# Binding a threonine transporter with a helical minibinder

The target is a threonine transporter from Pseudomonadota, possibly a single domain of it.

Target sequence: MSQEHKPITFNSPLEAGIRAVSILGAAYPQTYDLQRLVAFDYLLVHTGDIGGPDNLHPPTPMRSAELLVRRKLVEQSLLLMMTRDLVEREVTSEGIKYGAGENAATFLSSVSSNYLLSLKDRAVWLVENYW

Starting binder sequence: SKEIKEAGKKIKEILKKLADILDKIKEEFSKEFNANGDDFIDKFVDIVEHPENTSEDVFNRQLAQLELVLFVYSKKLIKEFQKYAHKFEKAAFN

Co-folded model of the target and the binder:
Amino acid sequence: MSQEHKPITFNSPLEAGIRAVSILGAAYPQTYDLQRLVAFDYLLVHTGDIGGPDNLHPPTPMRSAELLVRRKLVEQSLLLMMTRDLVEREVTSEGIKYGAGENAATFLSSVSSNYLLSLKDRAVWLVENYW
Amino acid sequence: SKEIKEAGKKIKEILKKLADILDKIKEEFSKEFNANGDDFIDKFVDIVEHPENTSEDVFNRQLAQLELVLFVYSKKLIKEFQKYAHKFEKAAFN
């Protein structure tokens, strides 16, 4: 068993939550299931790999352990954002879907960091090109 | 520089207020923030005290997380925090 090696500030549930809210805010009123959000979480910060804006994060190897960690991180982040009405979960005939919550637009309009502004722009690009 | 130290001091004052707020409500909300035992506030204070040990990209990723935390727990502090964070960023990395 290894100790945690990386700072919580890189790939924490808070950071993954910001990415999820950015994606869901750009997609509103559309909703996505967990599988789509896990894929979009990766692509949001690697848009340069798919013909979009330059990458925000370094490349990540595509290994089973890393995919599992990302899925768990995204799921945890969605639950955290739901506690603050930034994300809303909906049970549908096609399964569980997630959408922007009541506070998402207000939060996204209040941000000023270049990282968050970059996430917002890339989220719009991603949703418009890969819905 | 003098600008870096002044902006850093104001940031640290704001983060201390946030830490006091989180300590008072920690029992009710803090399990998700303490998942690995790390304190994101302390990490940002370290960046402000030692900007030479980090990059503008790292600073901005941390700033984004604090923007979320301030939005959730103390909206009254977010504009003041953003003001001094941007002054610090300009002075330290530009």
């Amino acid at each position: 068993m290894s100790q945690e090696h990386k700072p919580i500030t890189f790939n924490s549930p808070l950071e993954a939550g910001i990415r999820a809210v950015s994606i869901l805010g750009a997609a509103y009123p559309q909703t996505y299931d967990l599988q789509r959000l896990v894929a979009f979480d990766y692509l949001l910060v690697h848009t340069g790999d798919i013909g979009g804006p330059d990458n925000l994060h370094p490349p990540t190897p595509m290994r089973s352990a890393e995919l599992l960690v990302r899925r768990k991180l995204v799921e945890q982040s969605l639950l955290l954002m739901m506690t603050r009405d930034l994300v809303e979960r909906e049970v549908t005939s096609e399964g569980i879907k997630y959408g922007a919550g009541e506070n998402a637009a207000t939060f996204l309009s209040s941000v000023s960091s270049n990282y968050l502004l970059s996430l917002k722009d890339r989220a719009v690009w991603l949703v418009e090109n890969y819905w | 520089s003098k600008e870096i130290k002044e902006a850093g001091k104001k940031i640290k004052e704001i983060l201390k207020k946030l830490a006091d707020i989180l300590d008072k409500i920690k029992e009710e909300f803090s399990k998700e923030f303490n998942a690995n035992g790390d304190d994101f506030i302390d990490k940002f204070v370290d960046i402000v005290e030692h900007p030479e040990n980090t990059s503008e990209d790292v600073f901005n990723r941390q700033l984004a997380q604090l923007e979320l935390v301030l939005f959730v727990y103390s909206k009254k502090l977010i504009k003041e925090f953003q003001k001094y964070a941007h002054k610090f960023e300009k002075a330290a990395f530009n």

All structures and binding outcomes here are computed predictions, not measurements.

## Helix 3 and the target surface around S113

Round 1 substitutes L63->F in the binder, which is flagged as probably binding far more tightly than the starting design. Both side chains lie against target S113 from helix 3. Elsewhere, binder E89 gains a hydrogen bond to target N114, and binder E67 loses one to target S112. The broader ring may cover this surface better, though the contacts hardly explain so large a gain. This variant becomes the running best.

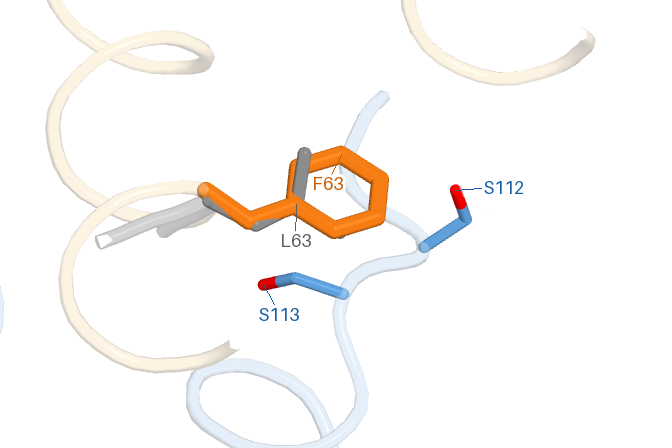
L63->F beside target S112 and S113, with the old side chain gray, the new one orange and target residues blue. Only one of the repeated predictions is pictured each time, with dashes for its possible hydrogen bonds; the description keeps to bonds found in a majority of the models.

In round 2, the model reckons the A64->G variant a far weaker binder than the running best. Alanine rests against target Y115 and L116, whereas glycine only grazes them, and binder N60 and F63 also lose contacts. Removing the methyl group probably leaves a gap and makes the helix less stable. A64 stays.

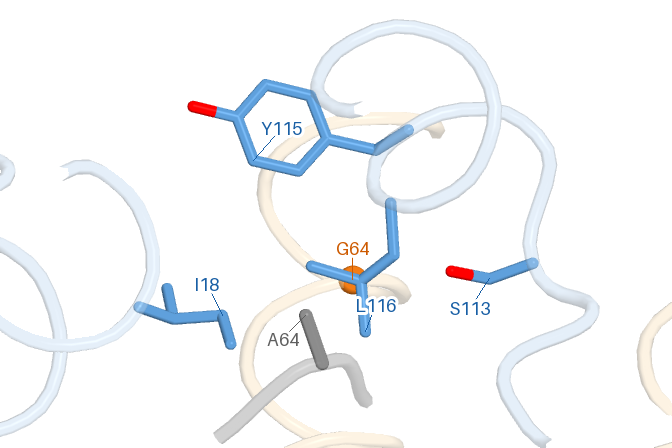
A64->G with target I18, S113, Y115 and L116.

With N60->Q in place in round 3, predicted binding is about the same as for the running best. Both amides touch target N114 and hydrogen-bond to its backbone. The longer glutamine also reaches the backbone of target Y115, without evident benefit, so N60 is retained.

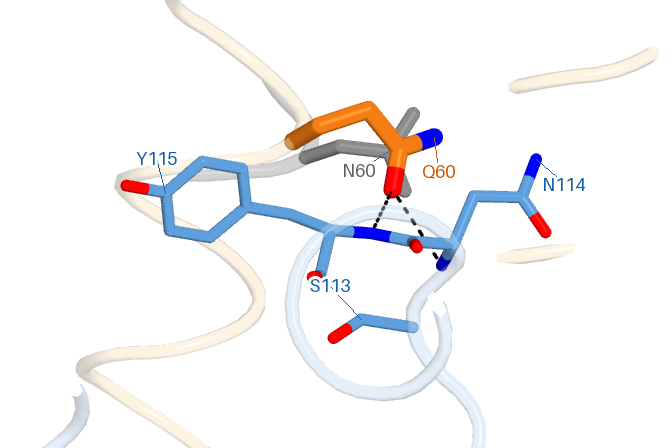
N60->Q with target S113, N114 and Y115.

Round 4 puts R61->M in the binder, and the prediction is on par with the running best. Arginine forms a salt bridge with target E15, hydrogen-bonds to target H57 and the F10 backbone, and lies against target Y115. Methionine keeps only the Y115 contact. Arginine's polar bonds may be offset by the cost of shedding water and by the positive charge of nearby target R19. R61 remains.

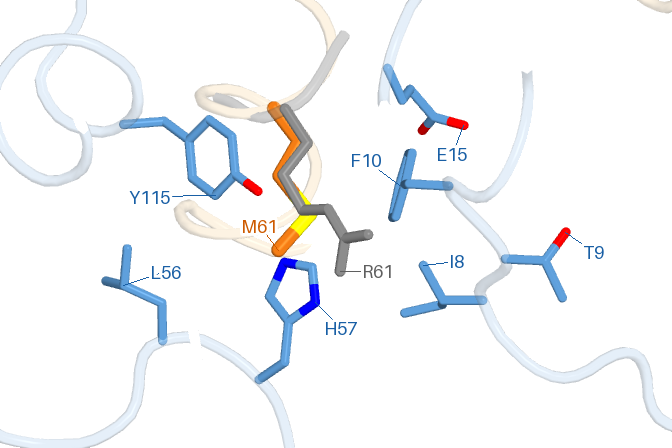
R61->M with target residues including F10, E15, H57 and Y115.

## The target helices bearing L80 and F107

Round 5 pairs E32->H with I78->L, a combination predicted to bind more tightly than the running best. On binder helix 2, position 32 trades a salt bridge with target R84 for packing against target L80. Binder E27 takes over the salt bridge, and binder F29 settles against both target residues. On helix 4, position 78 only brushes target S110 before and after. The contacts point toward position 32, but neither substitution is tested alone. Both are carried forward.

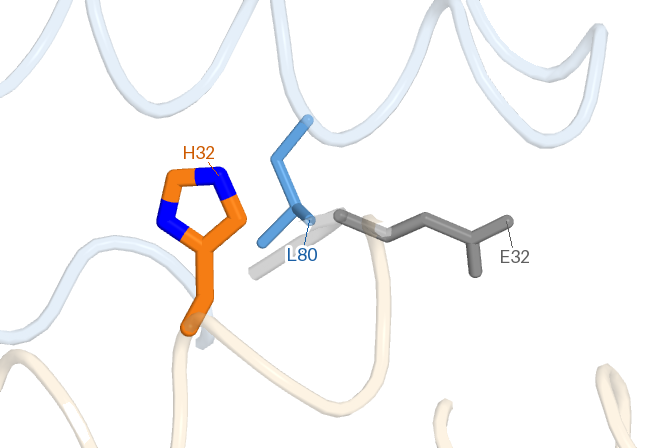
E32->H beside target L80, with the old binder laid onto the new pose.

By the model's reckoning, the L68->M variant of round 6 is a weaker binder than the running best. Leucine projects from helix 3 into a hydrophobic patch of target I18, M81 and F107. Methionine additionally reaches target L14 and L86, but the binder loses its salt bridges to target E15 and R84. A longer, more flexible chain may touch more residues while fitting less well. L68 is kept.

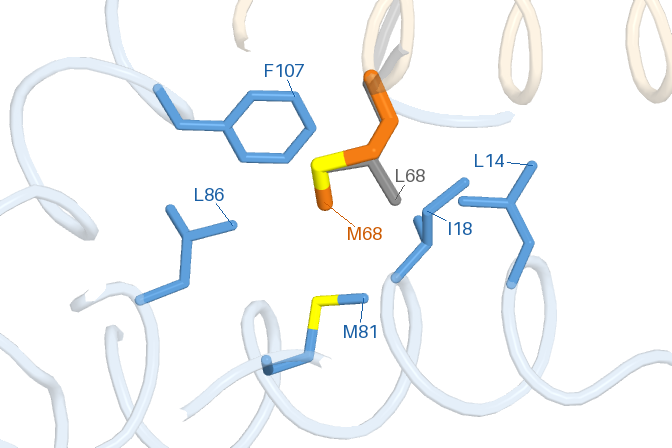
L68->M among target L14, I18, M81, L86 and F107.

With L68->A in round 7, modelled binding is weaker than for the running best. Alanine still meets target I18 and F107 but no longer reaches M81, and binder E27 and F29 lose their contacts around target R84. Since both a longer and a shorter side chain fare worse, the patch seems to suit leucine's size and branching. The running best is unchanged.

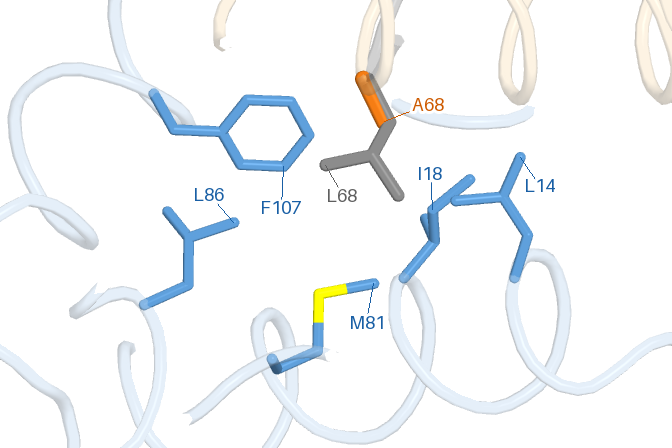
L68->A among target L14, I18, M81, L86 and F107.

## The target loops around S112 and F10

Round 8 places Q82->L in the binder, giving a likely poorer binder than the running best in the prediction. From helix 4, glutamine hydrogen-bonds to target S112 and the backbone of target S110. Leucine can form neither bond and makes only glancing contact, while binder F40 comes away from target L14. This polar edge appears to need a hydrogen-bonding partner, and Q82 stays.

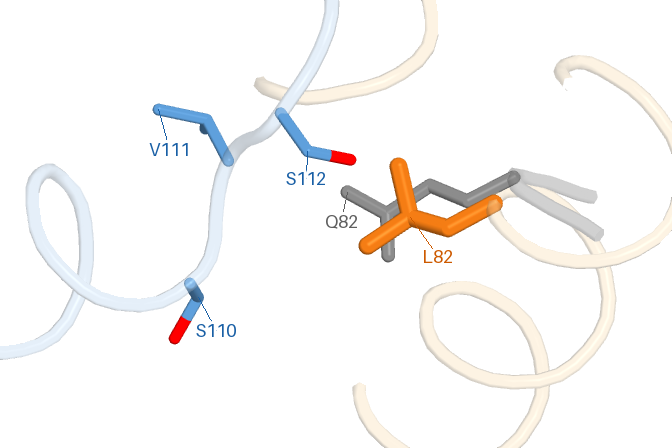
Q82->L with target S110, V111 and S112.

In round 9, the model flags F29->M with R61->Y as probably indistinguishable from the running best. Binder position 29 moves from target L80 and R84 to T83. Tyrosine at 61 replaces the salt bridge to target E15 with a hydrogen bond and stays against target Y115. At target R84, a hydrogen bond from binder S30 replaces the salt bridge from binder E27. These exchanges may balance out, and neither substitution is kept.

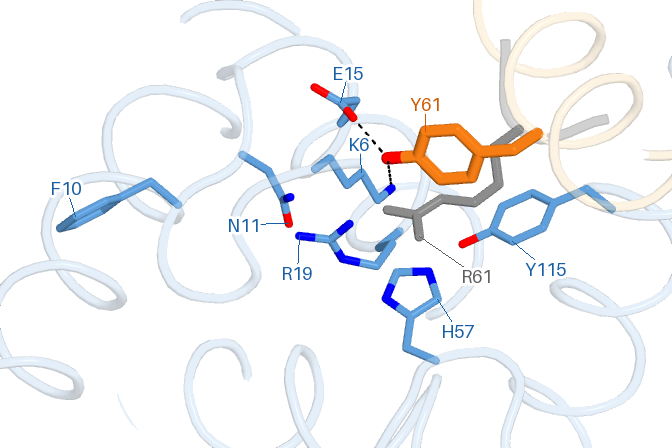
R61->Y with target residues including F10, E15, H57 and Y115.

The D38->K variant of round 10 is, by the model's reckoning, as good a binder as the running best. Aspartate on helix 2 hydrogen-bonds to target S12, while lysine finds no lasting partner. Binder E28 replaces E27 opposite target R84. The tolerated charge reversal suggests that the bond to target S12 matters little. D38 remains.

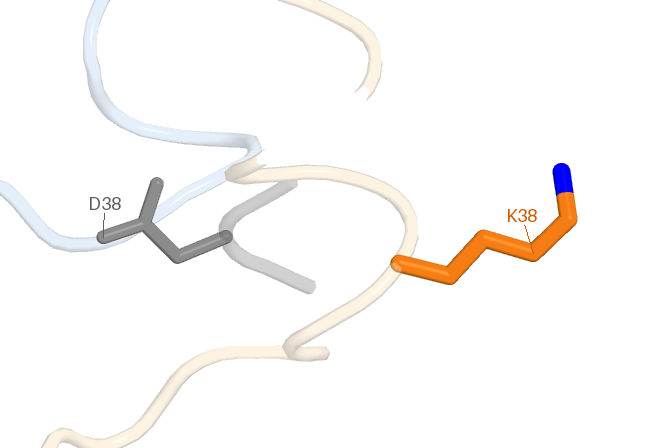
D38->K, with the old binder laid onto the new pose and no target residue near enough to draw.

With R61->Q and F71->Y in place in round 11, binding is expected to be weaker than for the running best. Glutamine still touches target F10 and Y115 but gives up E15 and H57. Tyrosine at 71, on helix 3, holds target T106 and F107 but loses N103. Because position 61 tolerates methionine, suspicion falls on the added hydroxyl, which could be costly to bury, but its effect is not isolated. Both substitutions are dropped.

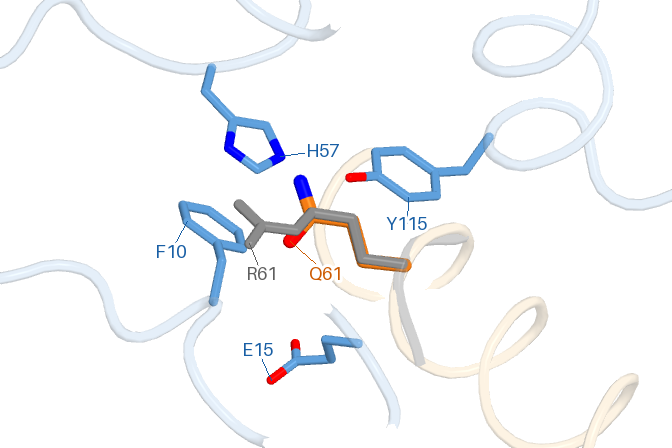
R61->Q with target F10, E15, H57 and Y115.

## Helix 2 and the target's N-terminal region

Round 12 introduces D46->F in the binder, with computed binding likely on par with the running best. Neither residue makes a steady target contact from this helix 2 position, although binder L68 gains one with target L14. A hydrophobic ring presumably offers little without a surface to cover. D46 is retained.

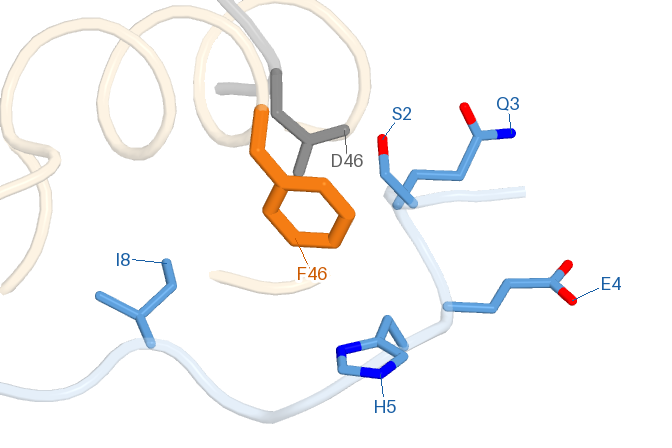
D46->F with target S2, Q3, E4, H5 and I8.

Round 13 combines N36->I and F63->Q, and the model flags the pair as probably far looser than the running best. Binder position 36 shifts from target P13 to L14, and binder E27, F29 and H32 lose contacts at target L80 and R84. Glutamine at 63 still touches target S113, as leucine and phenylalanine do. Round 1 suggests that losing the ring is costly, though either substitution could contribute. Neither is carried forward.

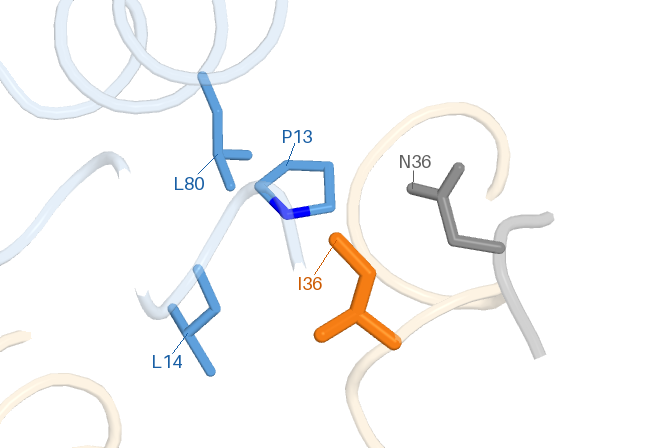
N36->I with target P13, L14 and L80, the old binder laid onto the new pose.

In round 14, the model rates the N36->L variant a weaker binder than the running best. Asparagine touches only target P13, while leucine also reaches L14 and L80. However, binder F29 and H32 leave target L80, and the salt bridge from binder E27 breaks. Isoleucine comes with the same losses, so a bulky hydrophobic residue here may disturb how helix 2 sits. N36 stays.

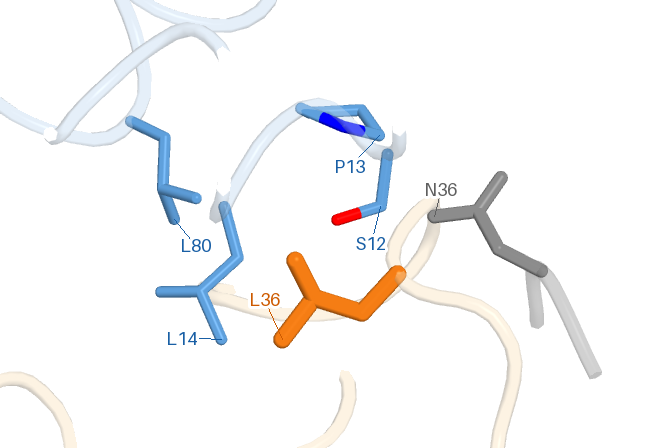
N36->L with target S12, P13, L14 and L80, the old binder laid onto the new pose.

With F40->A in round 15, predicted binding is stronger than for the running best. Phenylalanine presses on target L14, which alanine scarcely reaches. Binder N36 now meets that leucine, binder F33 lies against target R84, and binder S30 hydrogen-bonds to R84 as the contacts of binder E27 and F29 disappear. Removing the ring may let helix 2 settle more favorably. A40 joins the running best.

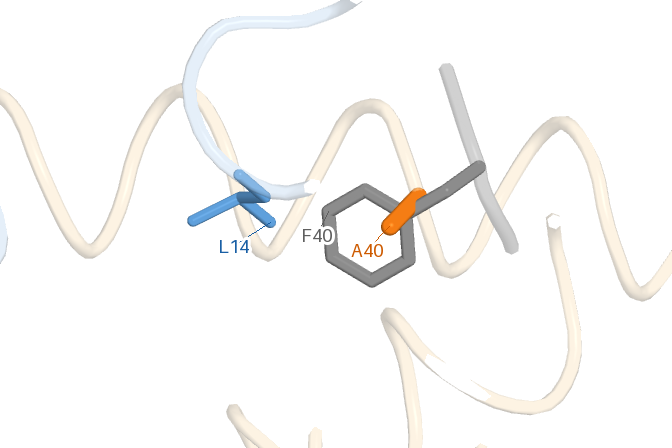
F40->A beside target L14.

Round 16 puts F33->Y and R61->K in the binder, giving a far poorer predicted binder than the running best. Phenylalanine at 33 spans target L14, L80 and R84, but tyrosine keeps only L80, which binder N36 no longer touches. Lysine retains target F10 and Y115 while losing the bonds to E15 and H57. Methionine loses those bonds without penalty, so a hydroxyl at the largely nonpolar position 33 site is the likelier cause, although it is not tested alone. Neither substitution is kept.

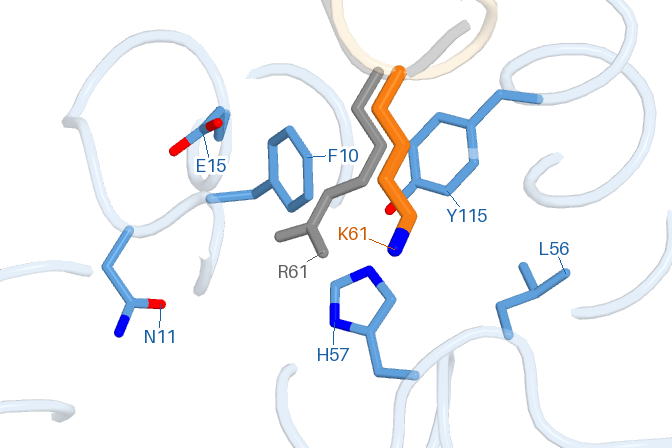
R61->K with target residues including F10, E15, H57 and Y115.

## The whole interface

The best design overall comes from round 15. It carries E32->H, F40->A, L63->F and I78->L, and is predicted to bind far better than the start.

Final binder sequence: SKEIKEAGKKIKEILKKLADILDKIKEEFSKHFNANGDDAIDKFVDIVEHPENTSEDVFNRQFAQLELVLFVYSKKLLKEFQKYAHKFEKAAFN

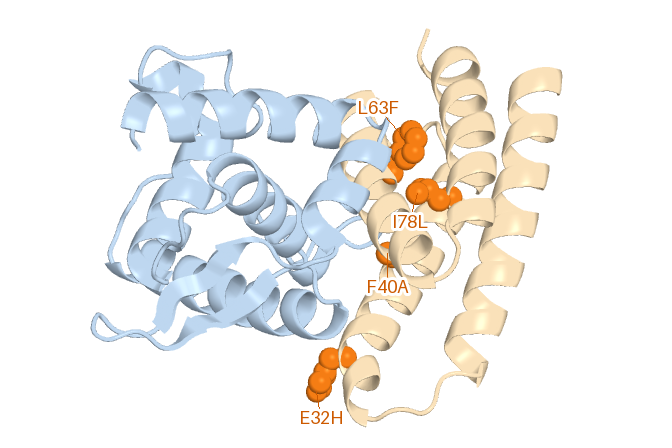
The final complex, with the target pale blue, the binder pale orange and side chains that differ from the start as orange spheres.

The predictions favor a closely fitted binder helix 3: phenylalanine at 63 over target S113, alanine at 64 against target Y115 and L116, and leucine at 68 among target I18, M81 and F107. Beside it, they favor hydrogen bonding from binder Q82 to target S110 and S112. Binder E67 and H86 also bond to that loop, though neither is varied. On helix 2, they prefer alanine to phenylalanine at 40 and asparagine to leucine at 36. Support for binder H32, L78, F33 and F71 comes only from paired substitutions.

Binder positions 38, 46, 60 and 61 each tolerate a substitution without predicted gain. The changes to avoid are glycine at 64, methionine or alanine at 68, leucine at 36 or 82 and, less certainly, glutamine at 63 or tyrosine at 33 or 71. On this target, the modelled fit of a side chain appears to matter more than how many residues it touches.